Biochemist: The target is a Phage-Barnase-EndoU-ColicinE5/D-RelE like nuclease 3 domain-containing protein from Bacillota: MEGNKINTDYIFITEDPLGREVRLKSTTWNYHIVGGDHTREEFIGQEDMVKSVIQDPCVILPNNPDDQHDTRQKYIDLVQLPKFKSLKALVVIVDHKDEAYGDVVTVIAKSRLNQETGGAIYVRPKFTGKR

The starting design is a 75-residue minibinder: NGFMKKLFKKALEAAQDFIEELEKSKDPEIQRKAKKMPKILFKYQVLYIINQDKPDETHKELIKEFLKEMAKVLQ

Predicted complex (target, then binder):
Amino acid sequence: MEGNKINTDYIFITEDPLGREVRLKSTTWNYHIVGGDHTREEFIGQEDMVKSVIQDPCVILPNNPDDQHDTRQKYIDLVQLPKFKSLKALVVIVDHKDEAYGDVVTVIAKSRLNQETGGAIYVRPKFTGKR
Amino acid sequence: NGFMKKLFKKALEAAQDFIEELEKSKDPEIQRKAKKMPKILFKYQVLYIINQDKPDETHKELIKEFLKEMAKVLQ
């Protein structure tokens, strides 16, 4: 029975492409993203996809470039979710209050990604088209 | 001034609406072509975001490349 409680506080702890630790708390996942009164069925069973977008995002953007106090950042990549026929932009919002780590706040699937931002914190190298 | 930048944004918005309309078609060939477009759209949405500080000539070239890629899928 002890071996079945391998990770009770976190769904995962991983590393982004900038070498920063990013954590998804079990309470955030179970009560804010997929469960509780939040019925985002598109994300049930998709923990590994969220983890992968954190590890290898197309881009990382500031959440609100006009607010210096907003420490949240958006990790974005195009994904295939089982519930949708078309590809979606998966937006993983991570709060980097501490330089050592970030905590996932929420996950959103969007069809549109047209909003102008104040630049990118990270861009996947192959995406720049230098090849 | 950013005229081509604003035009690029409008082109991306129009393409999203276009893709959504094509996805409603009952024609299997139109449906198949429409499924190839979101990847192209996402690529140029990201290129729009990361090149927002670039000269208008850059945005003009990105629009041309975007439309060229979309047109190839429609063939």

Where do they meet?

Structural biologist: The binder's second helix lies across target strands bearing Cys58, Leu61, Ile76 and Leu78, flanked by loop residues Leu113 and Phe127. Its first helix faces target Arg112 and Asn114. All structures and outcomes here are computed rather than measured, with each effect reflecting how a predictive model rates the interface. Every trial modifies the best design so far, the parent.

Biochemist: What do Q16D, Q45E and Q52E do in trial 1?

Structural biologist: They are predicted to be tolerated, without improving on the parent. Binder Asp16 gains a salt bridge to target Arg112, but binder Glu20 loses its own. Likewise, Glu52 hydrogen-bonds to the target's Gly118 backbone while position 45 gives up its bond to target Asn114. These trades may cancel.

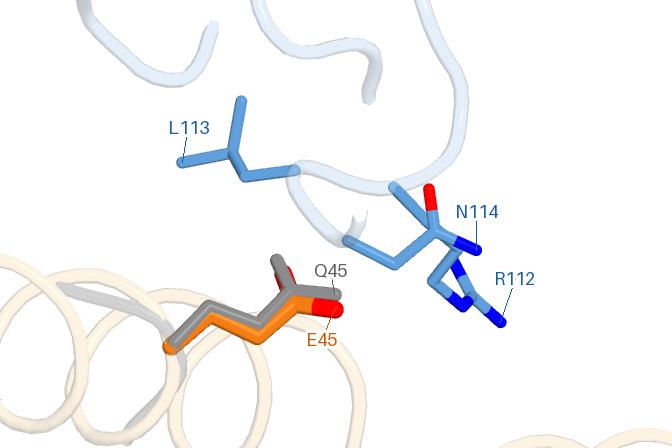
Q45E near target Arg112, Leu113 and Asn114, with the old side chain gray, the new one orange and target residues blue. Here and below, any dashes link polar atoms that lie close in one sampled model; only those that persist from model to model count as bonds in the text.

Biochemist: And trial 2, with Q16H, V46M and I50F?

Structural biologist: It ranks far worse. The binder's larger Met46 and Phe50 both reach target Val59, but position 46 leaves target Phe127, and binder Asp17 loses its salt bridge to target Arg112. Extra bulk may spoil the fit, though no swap is isolated.

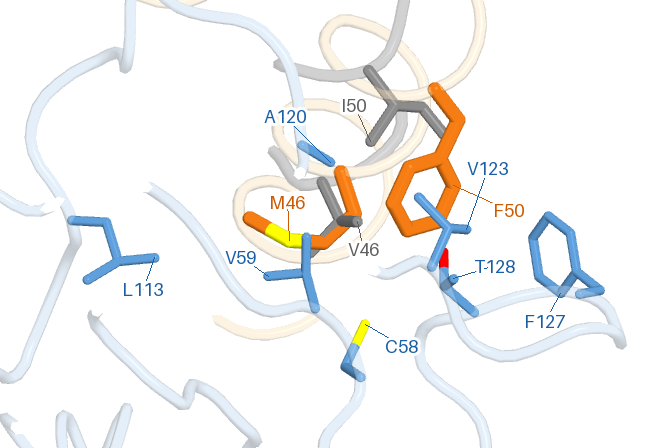
V46M and I50F near target Cys58, Val59, Val123 and Phe127.

Biochemist: Trial 3 combines L12H, Q16F and K43R.

Structural biologist: The predicted effect is neutral, so the parent stays. Binder Phe16 still meets target Arg112, Arg43 still meets target Phe127, and His12 finds no lasting partner.

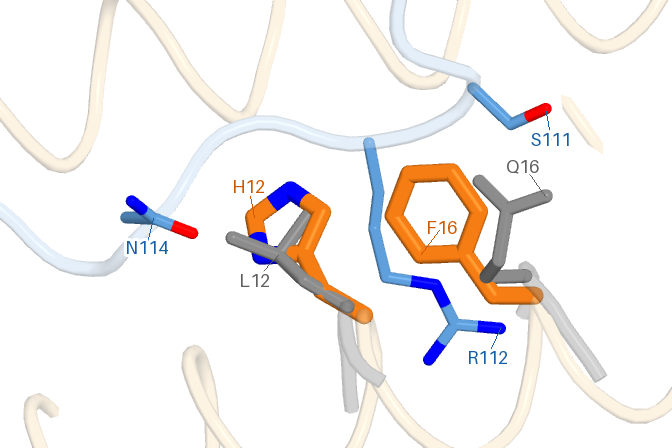
Q16F and L12H near target Ser111, Arg112 and Asn114.

Biochemist: What about Q45Y alone in trial 4?

Structural biologist: It ranks about the same and is not kept. The tyrosine retains contact with target Leu113 and hydrogen-bonds to the target's Glu116 and Asn114 backbone. However, the binder shifts and its Glu13 leaves Asn114, perhaps offsetting the gains.

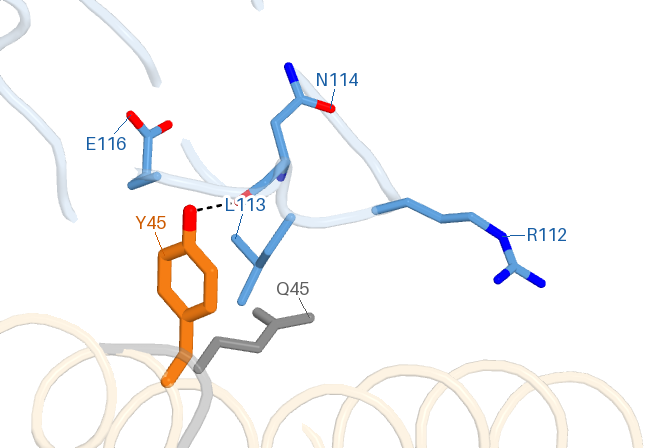
Q45Y near target Leu113, Asn114 and Glu116.

Biochemist: Trial 5 brings E13N, K26D and L47M.

Structural biologist: These are expected to help, giving a new parent. Binder Asn13 only grazes the target, Asp26 has no steady contact, and Met47 keeps leucine's place against target Phe127. The benefit may be indirect: binder Glu23 now hydrogen-bonds to target Ser86 and Ile49 reaches target Leu113, although Glu20 loses its salt bridge.

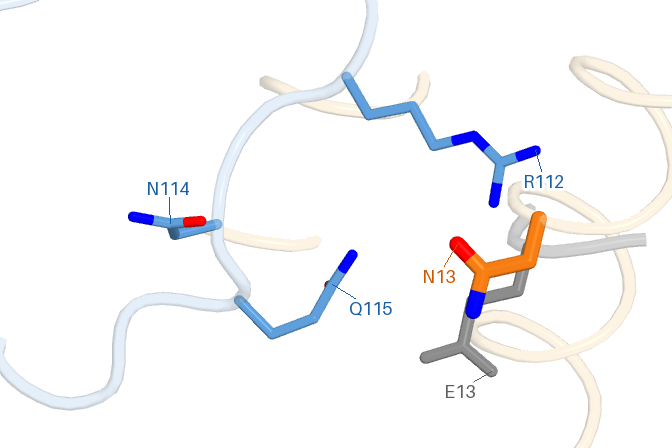
E13N near target Arg112, Asn114 and Gln115.

Biochemist: How do N13E, Q16N and M37L fare in trial 6?

Structural biologist: The predicted effect is negative. The binder's shorter Asn16 keeps target Arg112 but loses Ser111, and the bond to target Ser86 disappears. Binder Leu37 makes no steady contact. Restoring Glu13 may undo part of the previous gain.

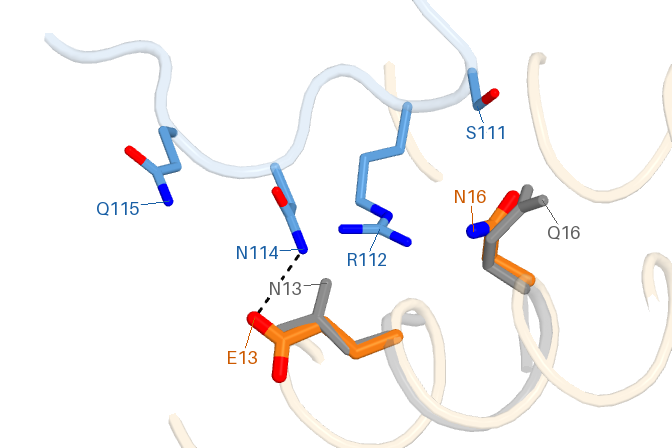
Q16N and N13E near target Ser111, Arg112 and Asn114.

Biochemist: Trial 7 has K9H, V46L and E69Q.

Structural biologist: They are expected to hurt badly. Binder His9 bonds to the target's Asn114 backbone, Leu46 adds target Val59 and Leu113 to its contacts, and binder Gln69 stays out of the interface. Those gains don't explain the drop, though crowding at 46 would also fit trial 2.

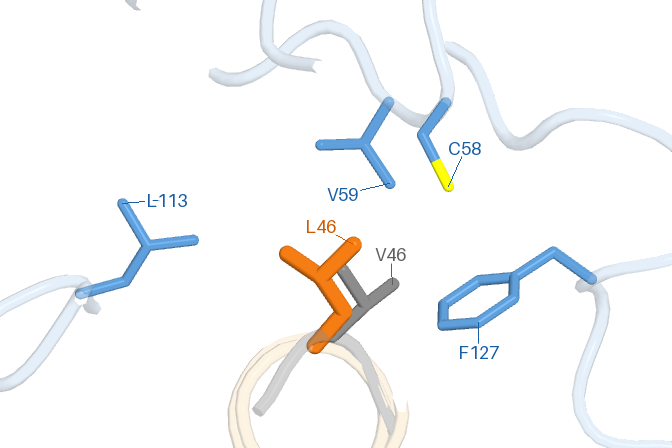
V46L near target Cys58, Val59, Leu113 and Phe127.

Biochemist: What of K9H, F42G and Q45L in trial 8?

Structural biologist: They are predicted to be severely damaging, and the binder can no longer be placed reliably. The parent's Phe42 nestles among target Cys58, Ile76, Asp77, Leu78, Ala89 and Leu113. Glycine would leave that largely hydrophobic pocket empty, a plausible cause, although the other swaps may contribute.

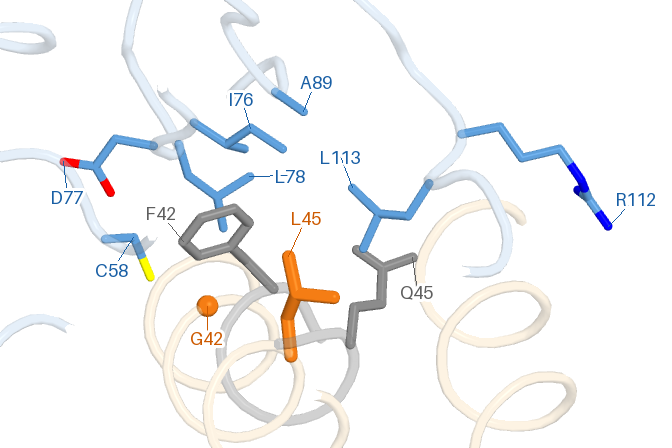
F42G and Q45L near target Cys58, Ile76, Leu78 and Leu113.

Biochemist: Trial 9 applies Q45Y to the current parent.

Structural biologist: Here it is predicted to be advantageous, and it is carried forward. Binder Gln45 touched only target Leu113, whereas the broad ring spans Arg112, Leu113 and Asn114. The first helix engages too: Lys9 bonds to the target's Asn114 backbone, while the binder's Asn13 backbone and Glu20 interact with Arg112. Given trial 4, tyrosine's value apparently depends on the surrounding sequence.

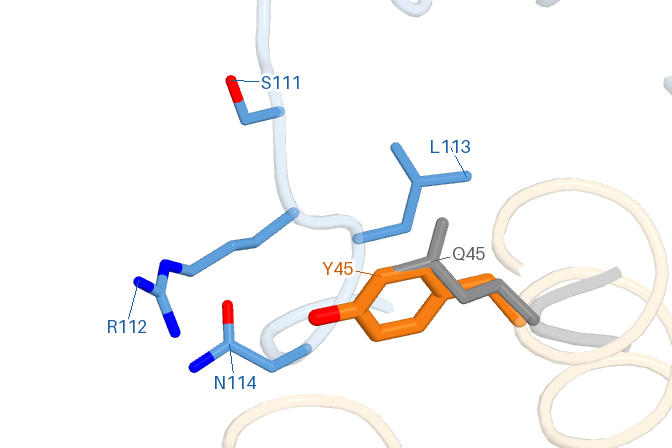
Q45Y near target Arg112, Leu113 and Asn114.

Biochemist: And K9E in trial 10?

Structural biologist: It is predicted to be tolerated, leaving the parent unchanged. Glutamate, like lysine, touches and hydrogen-bonds to target Asn114, suggesting that this uncharged partner accepts either charge.

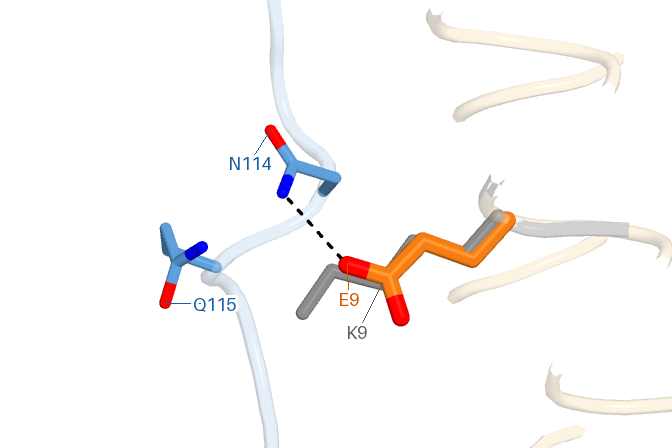
K9E near target Asn114 and Gln115.

Biochemist: Trial 11 makes E23D, L41F and F42S.

Structural biologist: The predicted effect is strongly negative, with no dependable placement of the binder. In the parent, Glu23 bonds to target Ser86 and Leu41 merely brushes target Ser111. I mainly suspect the small, polar Ser42, a poor substitute for a buried ring.

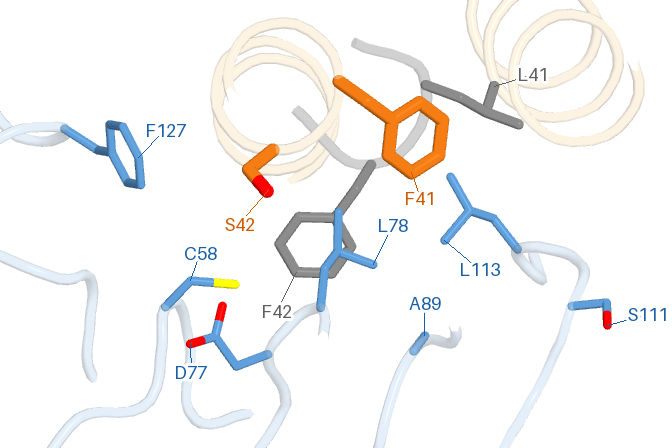
F42S and L41F near target Cys58, Leu78, Ser111 and Leu113.

Biochemist: What does F42M do in trial 12?

Structural biologist: It ranks far worse. Methionine keeps part of the pocket but loses target Ile76 and Ala89, and the binder shifts, breaking its bonds to target Asn114 and Ser86. Hydrophobicity seems insufficient without the ring's shape.

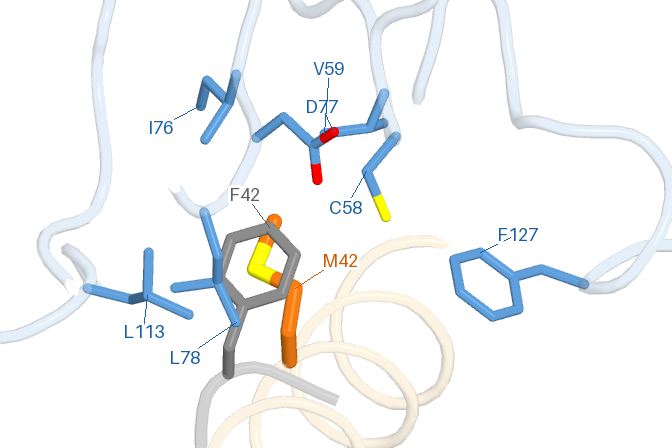
F42M near target Cys58, Ile76, Leu78 and Leu113.

Biochemist: Trial 13 combines K43N, Y45M and V46Y.

Structural biologist: These are expected to hurt greatly. The complex is too uncertain to read new contacts from. The swaps remove the binder's Tyr45 ring and alter Lys43 and Val46, both neighbours of target Phe127, so several causes are possible.

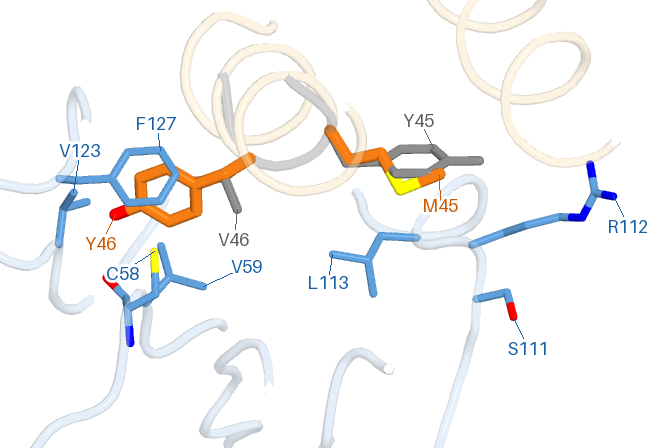
V46Y and Y45M laid onto the parent's pose, near target Cys58, Arg112, Leu113 and Phe127.

Biochemist: And F42Y in trial 14?

Structural biologist: It is predicted to be highly damaging. Of the former pocket contacts, only target Leu78 remains, and the binder moves. Tyrosine adds just a hydroxyl, so the pocket probably lacks the room or a hydrogen-bonding partner for it.

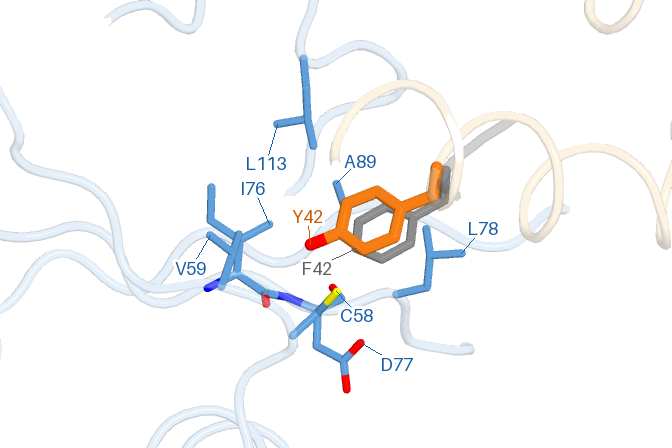
F42Y near target Cys58, Ile76, Leu78 and Ala89.

Biochemist: Trial 15 has Q16L, K43L and I49F.

Structural biologist: It ranks much worse, and no trustworthy arrangement emerges. The parent's Ile49 fits against target Leu61, Leu113 and Glu116, where phenylalanine might be too bulky. Replacing the binder's polar Gln16 and Lys43 could also matter.

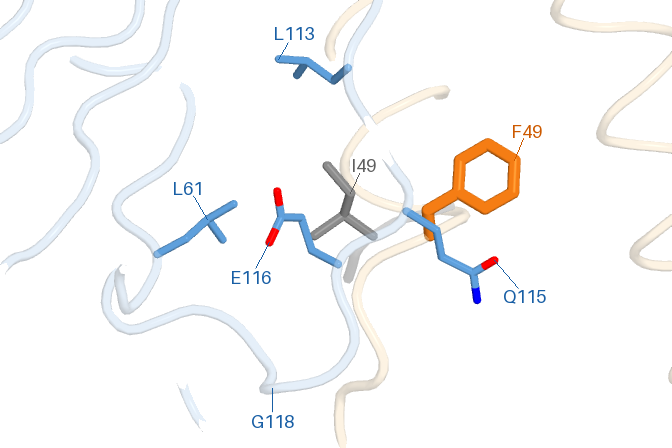
I49F near target Leu61, Leu113 and Glu116.

Biochemist: How does N13L fare in trial 16?

Structural biologist: Its predicted effect is sharply negative. Binder Asn13 rested against target Asn114 and bonded through its backbone to target Arg112; leucine scarcely reaches Arg112. Binder Lys9 also loses Asn114, and Glu23 loses target Ser86. A small polar residue may seat this helix better.

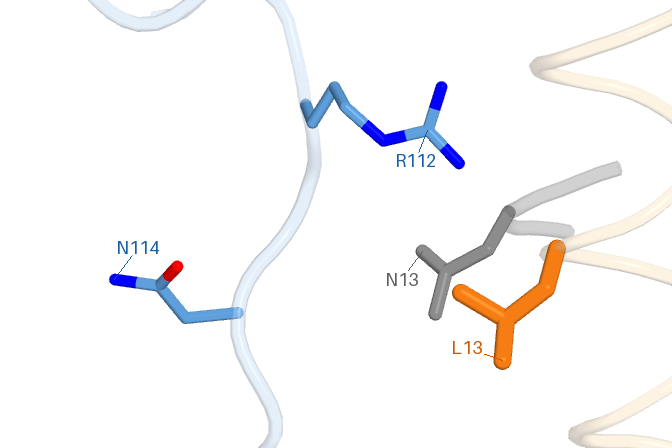
N13L near target Arg112 and Asn114.

Biochemist: Trial 17 brings I19V, P38D and M47L.

Structural biologist: It ranks better and becomes the parent. Where proline hardly touched, binder Asp38 lies against target Leu87 and hydrogen-bonds to its backbone. Binder Lys35 and Lys39 join in at Leu87, and Lys35 bonds to target Gln80, though binder Asn13 and Glu23 lose their hydrogen bonds. Val19 has no steady contact and Leu47 keeps target Phe127, making P38D the likeliest contributor, although it is not tested alone.

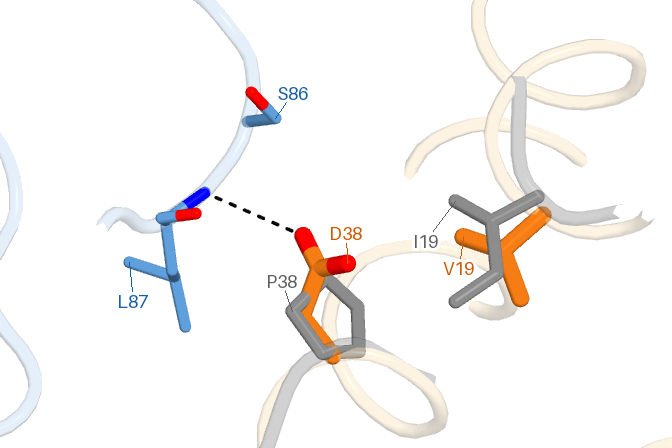
P38D and I19V, with target Ser86 and Leu87.

Biochemist: What about K36A in trial 18?

Structural biologist: It ranks about level, and the parent stays. Neither side chain makes lasting contact with the target, which probably explains why.

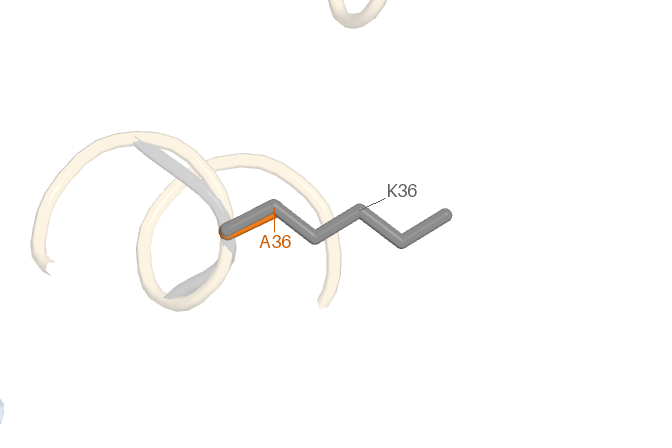
K36A, with no target residue close enough to be drawn.

Biochemist: Which design is best overall?

Structural biologist: The one from trial 17, which ranks far better than the start and has a confidently predicted interface. It carries E13N, I19V, K26D, P38D and Q45Y, with position 47 back to leucine: NGFMKKLFKKALNAAQDFVEELEKSDDPEIQRKAKKMDKILFKYYVLYIINQDKPDETHKELIKEFLKEMAKVLQ

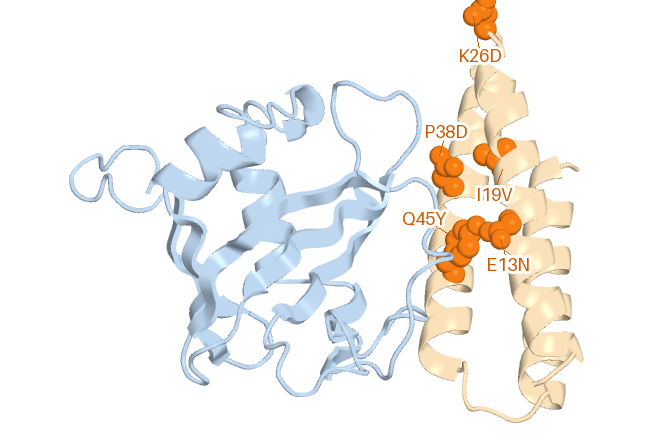
The final complex, with the target pale blue, the binder pale orange and side chains that differ from the start as orange spheres.

Biochemist: So what does this target want from a binder?

Structural biologist: The predictions favor phenylalanine at binder position 42, filling the pocket around target Cys58, Ile76 and Leu78. Beside it, the best design keeps aliphatic side chains at 46, 47, 49 and 50. Against the target's Arg112 to Asn114 loop, they favor a small polar Asn13 and, in that setting, an aromatic Tyr45, with Asp17 and Glu20 supplying salt bridges. Binder Asp38 appears to suit the backbone of target Leu87.

They argue against replacing the binder's Phe42, even with methionine or tyrosine, and against leucine at 13. Enlarging Val46 also looks risky, as, more tentatively, does phenylalanine at 49 or 50, though that evidence comes only from combined swaps.